The target is a YcfA family protein from Micavibrio aeruginosavorus.

Target sequence: MPTLKHNDMVDILTHDGWKCVGQTGSHEQFKHDAKPNVVTVTNHGPKDIPCGTVRSILKTAGLDNVLKQLQHGASIKQLSKQMAKEMRAHLA

Starting nanobody, numbered sequentially along the chain: QVQLQESGGGLVQAGGSLRLSCVASGRSISDDMMVWFRQAPGKERKFVAAIKLIITRYAESVKGRFTISRDNAKNTVHLQMNSLKPEDTAVYYCHSIDVPSRRRYWGKGTQVTVSS

Computed backbone of the complex, before any changes:
Amino acid sequence: MPTLKHNDMVDILTHDGWKCVGQTGSHEQFKHDAKPNVVTVTNHGPKDIPCGTVRSILKTAGLDNVLKQLQHGASIKQLSKQMAKEMRAHLA
Amino acid sequence: QVQLQESGGGLVQAGGSLRLSCVASGRSISDDMMVWFRQAPGKERKFVAAIKLIITRYAESVKGRFTISRDNAKNTVHLQMNSLKPEDTAVYYCHSIDVPSRRRYWGKGTQVTVSS
């Protein structure tokens, strides 16, 4: 599994529609308009997020599929481009 | 046998909110492209929103008001509809696309009616 930093995790959450709604010290709280959970992400600067923490955050956010794709090395940009292509092919 | 079942439609006043759900049975939808379409009477079916993995796309007319999401543990897709307008009145359909196989599945639809 590739290592993730704080910015990578925030990008994943933000892309899924999570918004930062509060912060206490380094602990940022995220909420989603359509999901009931609150996800807390700790900002330790440039340090890698421990793998167990990555799994926990993604599972709480309902993003187990993202975890699987990250284990295969996919990036959010690649996934976005692929989806745009698939929409043109299947929804045009 | 694959089935998609929509729920959560109804009558709501303009400015209100509704949350649609689409529960799938017969296969996992976690890797599918899941799509909401809507169809007003006498008009063609129109794209509303799509999700694949965590990537979302929206029709311009609903951006900022609607949010598509997925709960893979419940094999369910949701559409949170806020700031509803009379123009949003339609039958809303859940649609599942298994991209590798090109197999597609439709729900029966759920009516959303927005009164002024």
């Amino acid at each position: 599994m590739p290592t993730l930093k704080h910015n990578d995790m925030v990008d994943i959450l933000t892309h899924d529609g999570w918004k930062c709604v509060g912060q206490t010290g380094s602990h940022e709280q995220f909420k989603h308009d359509a999901k009931p959970n609150v996800v807390t992400v700790t900002n330790h600067g440039p340090k890698d997020i421990p793998c167990g923490t990555v799994r926990s955050i993604l599972k709480t956010a309902g993003l187990d599929n993202v975890l699987k794709q990250l284990q295969h090395g996919a990036s959010i940009k690649q996934l976005s481009k692929q989806m745009a292509k698939e929409m043109r092919a299947h929804l045009a | 046998q694959v089935q998609l079942q929509e729920s959560g439609g109804g009558l709501v006043q303009a400015g209100g909110s509704l949350r649609l759900s689409c529960v799938a049975s017969g296969r996992s939808i976690s890797d599918d492209m899941m799509v909401w379409f809507r169809q007003a009477p006498g008009k063609e079916r129109k794209f509303v929103a799509a999700i694949k993995l965590i990537i979302t796309r929206y029709a311009e007319s609903v951006k900022g008001r609607f949010t598509i999401s997925r709960d893979n543990a419940k094999n369910t897709v949701h559409l949170q509809m806020n700031s509803l307008k009379p123009e949003d009145t339609a039958v809303y359909y859940c649609h599942s696309i298994d991209v590798p196989s090109r197999r597609r599945y439709w729900g029966k639809g759920t009516q959303v009616t927005v009164s002024s």

All structures, and all judgments of whether a mutation strengthens, weakens or preserves binding, are computed rather than measured.

The first trial makes R57S in CDR2, and the interaction with the target is predicted to suffer. R57 hydrogen-bonds to the target's S80 and packs against M87, both in a helix. The variant has no reliable pose, but serine is probably too short to span these residues. The starting sequence remains the working design.

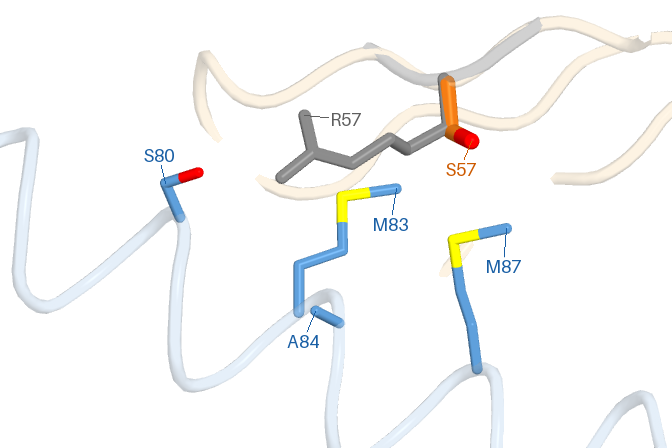
R57S laid onto the earlier pose near target S80, M83, A84 and M87, with the old side chain gray, the new one orange and target residues blue. In every panel, a dashed line is a polar contact in that particular model; the text follows the consensus of the predictions, so the two can differ.

If R104K is made in CDR3, the binder is expected to bind about equally well. Like arginine, lysine rests against the target's H90 and hydrogen-bonds to its backbone, which suggests that either long, basic side chain serves. The binder's I97 also gains contact with target L91, but the mutation is not kept.

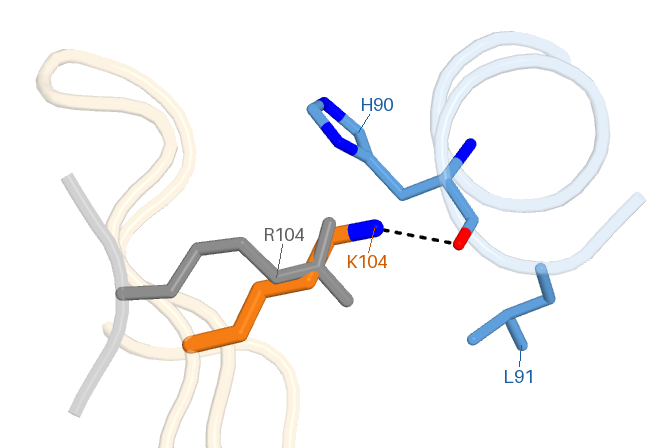
R104K beside target H90 and L91.

In the presence of R57N, predicted binding appears diminished, and R57 stays. The variant's placement is uncertain. Asparagine can form hydrogen bonds, but it lacks the charge and the long aliphatic stem of arginine, so polarity alone seems insufficient beside the target's S80 and M87.

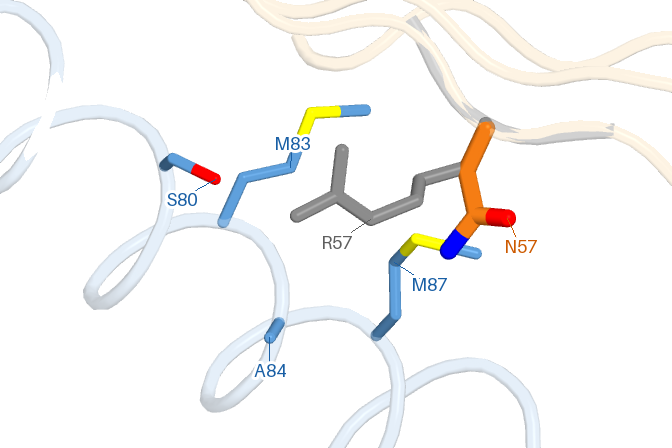
R57N laid onto the earlier pose near target S80, M83, A84 and M87.

With D31N in CDR1, the modelled interaction is essentially unaffected, although the variant's pose is unreliable. D31 only grazes the target's N65. Asparagine preserves its size while removing its charge, so the charge appears dispensable in this design. The mutation is not adopted.

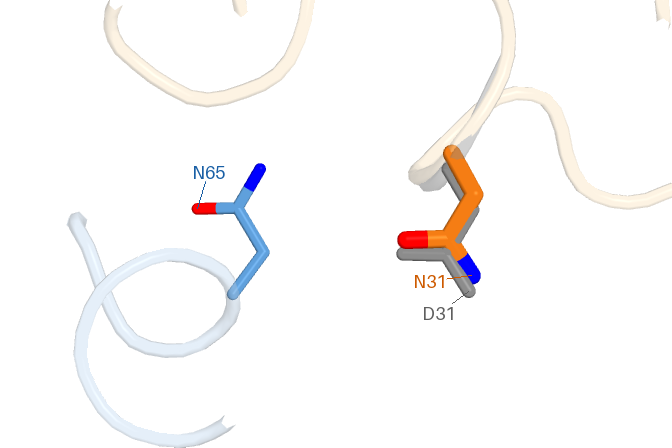
D31N beside target N65.

If V99Q is made in CDR3, the binder is predicted to bind worse. V99 lies against the target's E86 and H90, a helical turn apart. No dependable pose emerges, but a longer, polar glutamine may fit this surface less well than compact, nonpolar valine. V99 is retained.

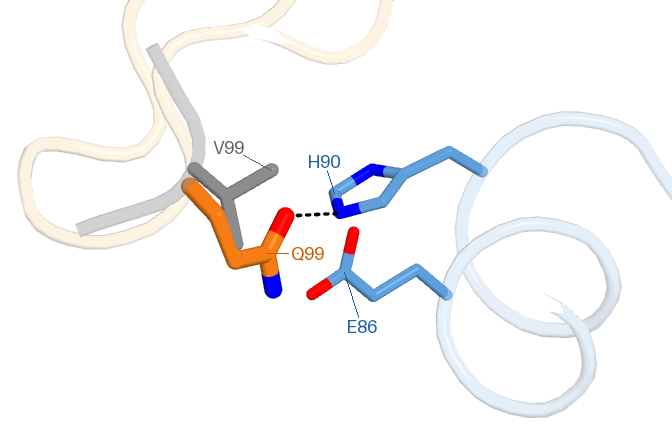
V99Q beside target E86 and H90.

With S30Q in CDR1, computed binding appears enhanced. The backbone of S30 hydrogen-bonds to the target's N65, whereas Q30 only brushes that residue. Elsewhere, the binder's R57 gains packing against target M83. These shifts do not clearly explain the gain. S30Q enters the working design.

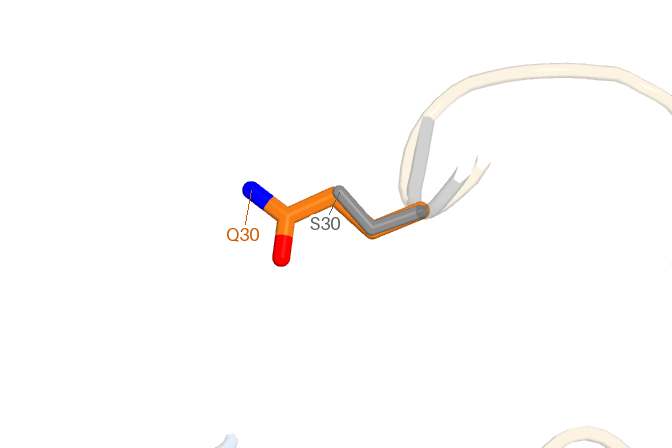
S30Q, with the old binder laid onto the new pose and no target residue close enough to be drawn.

The predicted interaction of the M33V variant suffers severely. M33, in CDR1, lies across the target's M83, E86 and M87. The variant cannot be placed with confidence, but short, branched valine probably cannot cover this largely nonpolar helix face as flexible methionine does. M33 stays.

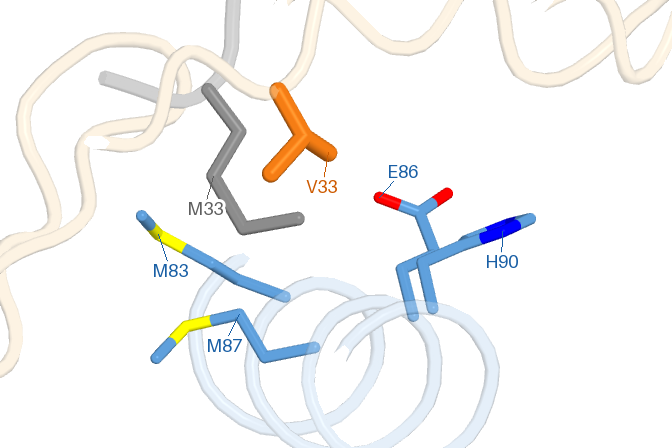
M33V beside target M83, E86, M87 and H90.

If R57T is made, the binder is expected to bind much worse, and the mutation is discarded. In the working design, R57 now packs against the target's M83 and M87. Threonine gives no trustworthy pose. Like serine and asparagine, it is far shorter than arginine, which points to reach as the likely requirement.

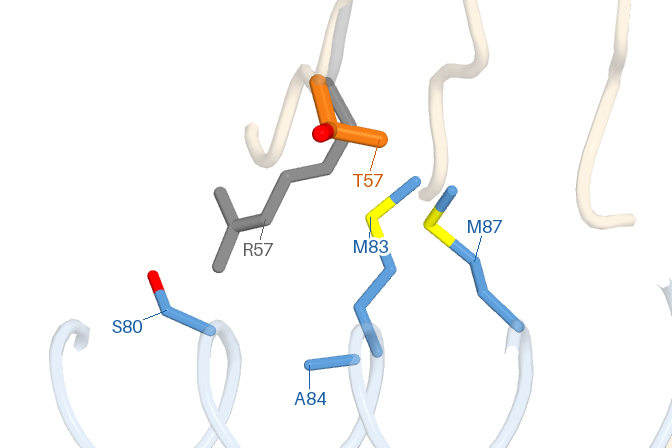
R57T laid onto the earlier pose near target S80, M83, A84 and M87.

In the presence of V99S, modelled binding appears diminished, so valine is again kept. V99 currently rests on the target's E86, and the variant's contacts are uncertain. Serine is small where glutamine is long, yet both fare worse, suggesting that the loss of nonpolar surface matters more than length.

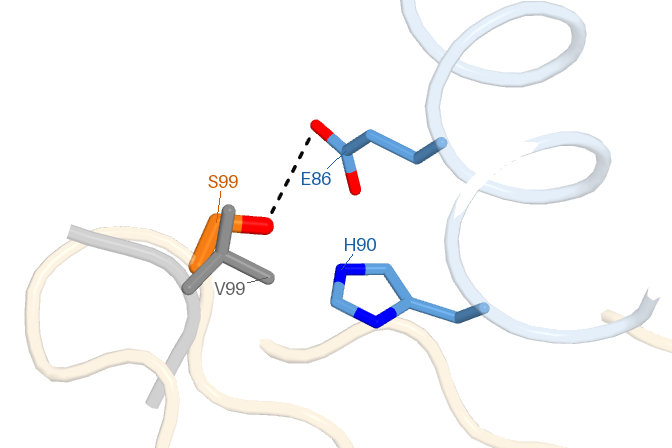
V99S beside target E86 and H90.

With V99N, the interaction is predicted to suffer greatly, and the working design is unchanged. Asparagine is another polar replacement for the valine against target E86, consistent with a preference for nonpolar packing. Without a reliable pose, the larger penalty is unexplained.

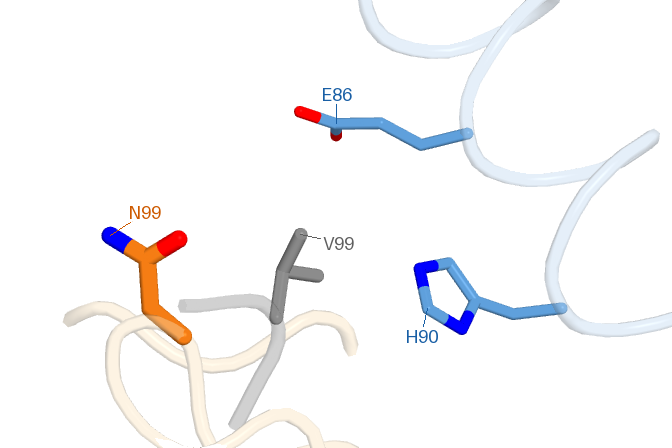
V99N laid onto the earlier pose near target E86 and H90.

If L53M is made in CDR2, the binder is predicted to bind far worse. L53 fits against the target's N65, Q69 and L79, bridging two helical segments. The variant's pose is unresolved. Methionine is also hydrophobic but is unbranched and more flexible, so leucine's shape may be what counts. L53 is retained.

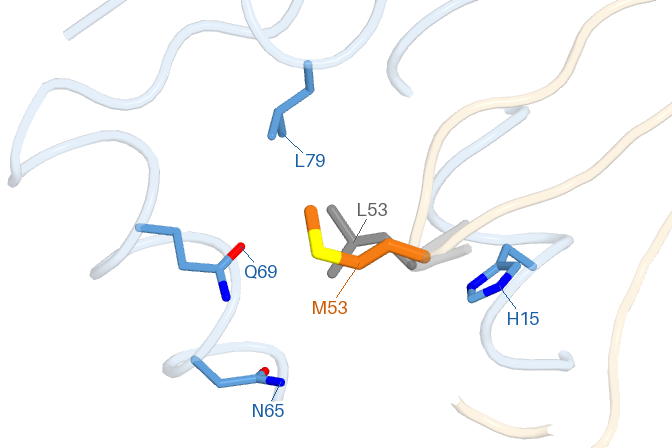
L53M beside target H15, N65, Q69 and L79.

With L53S, computed binding appears sharply diminished, and the mutation is rejected. Again no dependable pose is found. Serine lacks most of the bulk that leucine sets against the target's N65, Q69 and L79. Together with L53M, this suggests that the site needs both nonpolar volume and a close fit.

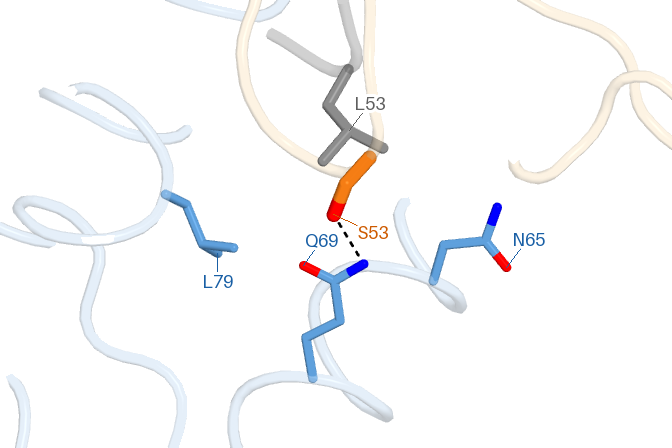
L53S beside target N65, Q69 and L79.

The modelled interaction of the D31H variant suffers heavily, and D31 stays. Its marginal contact with the target's N65 does not explain such a loss, and the variant cannot be positioned reliably. Since asparagine is tolerated, the bulkier ring is a likelier cause than the missing negative charge.

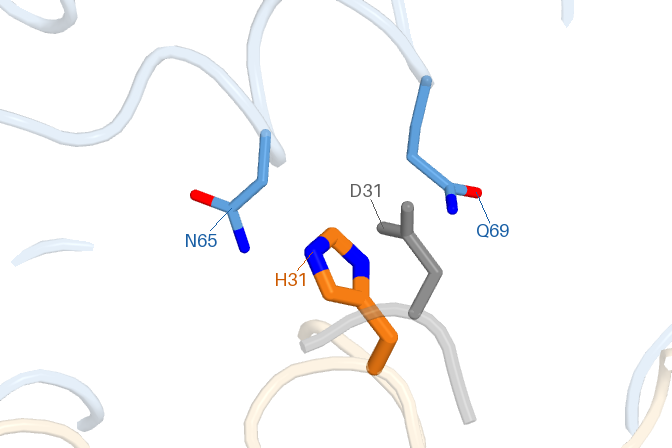
D31H beside target N65 and Q69.

If I55W is made in CDR2, the binder is expected to bind better. I55 packs against the target's L79, S80 and M83, and tryptophan keeps all three contacts while extending to H15. The surrounding interface also adjusts. The binder's M33 and A50 gain contact with target L91 as F37 loses it, the binder's L53 trades target L79 for M83, and the binder's F47 leaves target M87. The broad indole ring plausibly covers more of this partly hydrophobic surface, though the rearrangement may contribute. I55W is carried forward.

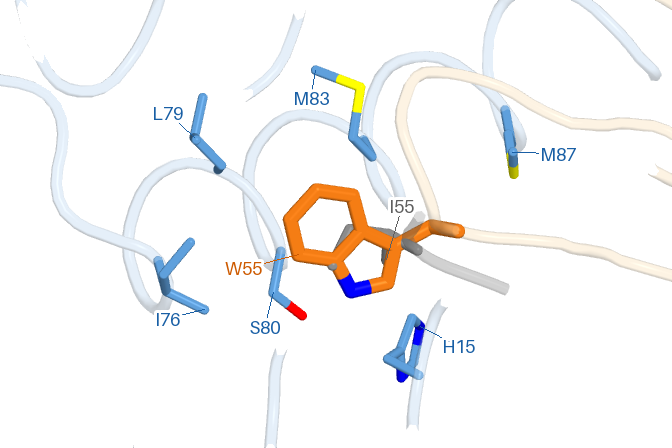
I55W beside target H15, I76, L79, S80, M83 and M87.

In the presence of I97F in CDR3, predicted binding appears unaffected. Phenylalanine packs against the target's H90 just as isoleucine does. The binder's W55 gains contact with target I76, and its framework residue N72 gains a hydrogen bond to the backbone of target G62, while the binder's V99 loses contact with H90. The ring seems to fit without offering a net advantage, and I97 is kept.

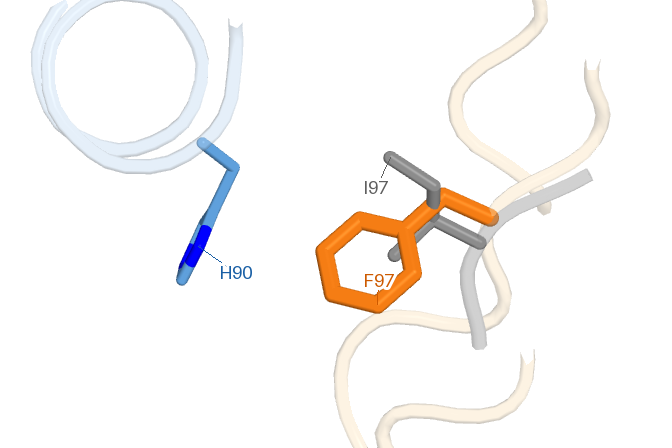
I97F beside target H90.

With I29T in CDR1, the interaction is predicted to benefit. Neither side chain makes a steady contact with the target. The binder's N72 gains the hydrogen bond to the backbone of target G62, but that bond also appears with I97F without a net gain, so it is an incomplete explanation. The smaller, more polar threonine may act indirectly through the shape of the loop. I29T joins the working design.

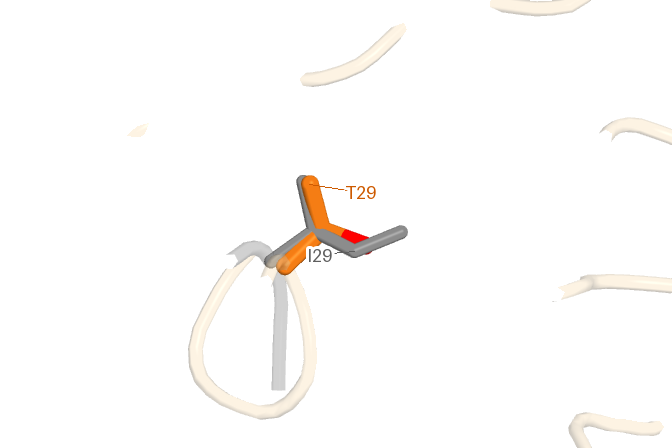
I29T, with no target residue close enough to be drawn.

If I51V is made in CDR2, the binder is expected to bind better. Both residues make only glancing contact with the target's M87, so the contacts do not account for the gain. Removing one methylene group might help the neighboring binding residues settle into place. The mutation is kept.

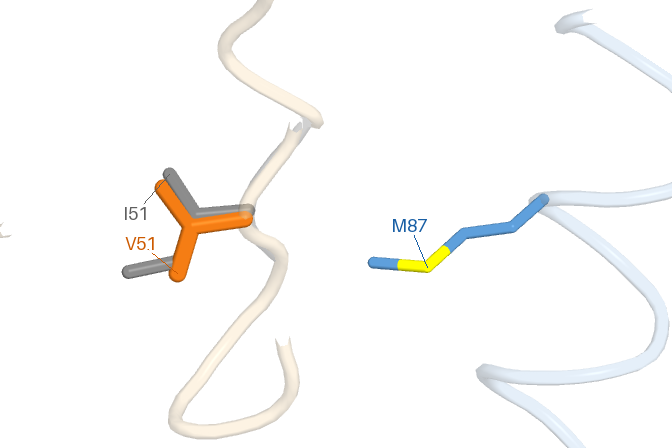
I51V beside target M87.

The best design overall carries I29T/S30Q/I51V/I55W. It is predicted to bind far better than the starting nanobody, and its interface is modelled with confidence.

Final sequence: QVQLQESGGGLVQAGGSLRLSCVASGRSTQDDMMVWFRQAPGKERKFVAAVKLIWTRYAESVKGRFTISRDNAKNTVHLQMNSLKPEDTAVYYCHSIDVPSRRRYWGKGTQVTVSS

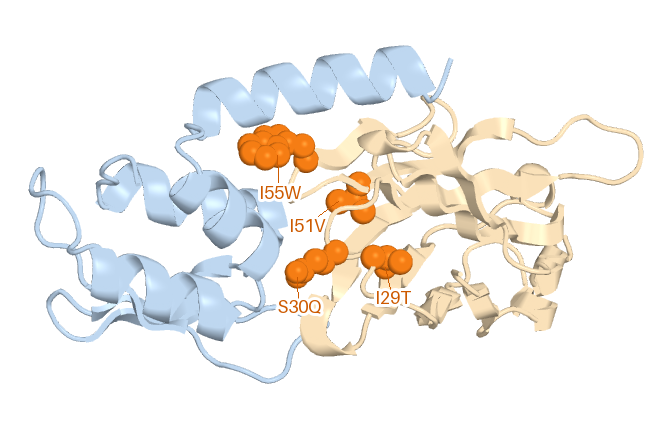
The final complex, with the target pale blue, the binder pale orange and the side chains that differ from the start shown as orange spheres.

The predictions favor a binder that covers the target's helical surface from I76 to H90, and the adjoining L91, with well-fitted, largely nonpolar side chains. In CDR2, they favor a large aromatic residue at position 55, where tryptophan in the final model contacts the target's I76, L79, S80 and M83 and hydrogen-bonds to S80. They also favor leucine at binder position 53, against target N65, Q69, L79 and M83, and a long arginine at 57, reaching target M87. Methionine suits binder position 33, across target E86, M87, H90 and L91. A compact nonpolar residue suits binder position 99, against target E86 and H90, and either arginine or lysine at 104 can bond to the H90 backbone.

Other contacts in the final model come from positions that are not varied, so their preferences are untested. The binder's I54 packs against target I12, H15, D16 and L63, and its K52 forms a salt bridge with target E86. The binder's V35, F47 and A50 surround target L91, and its N72 hydrogen-bonds to target G62 and N65.

At the periphery, the predictions favor T29, Q30 and V51 in the binder, for reasons the contacts leave unclear. Position 31 accepts asparagine as well as aspartate, although asparagine is tested only in the starting design and D31 forms a salt bridge with target K68 in the final model. The changes to avoid in the binder are short side chains at 57, valine at 33, polar residues at 99, methionine or serine at 53, and histidine at 31.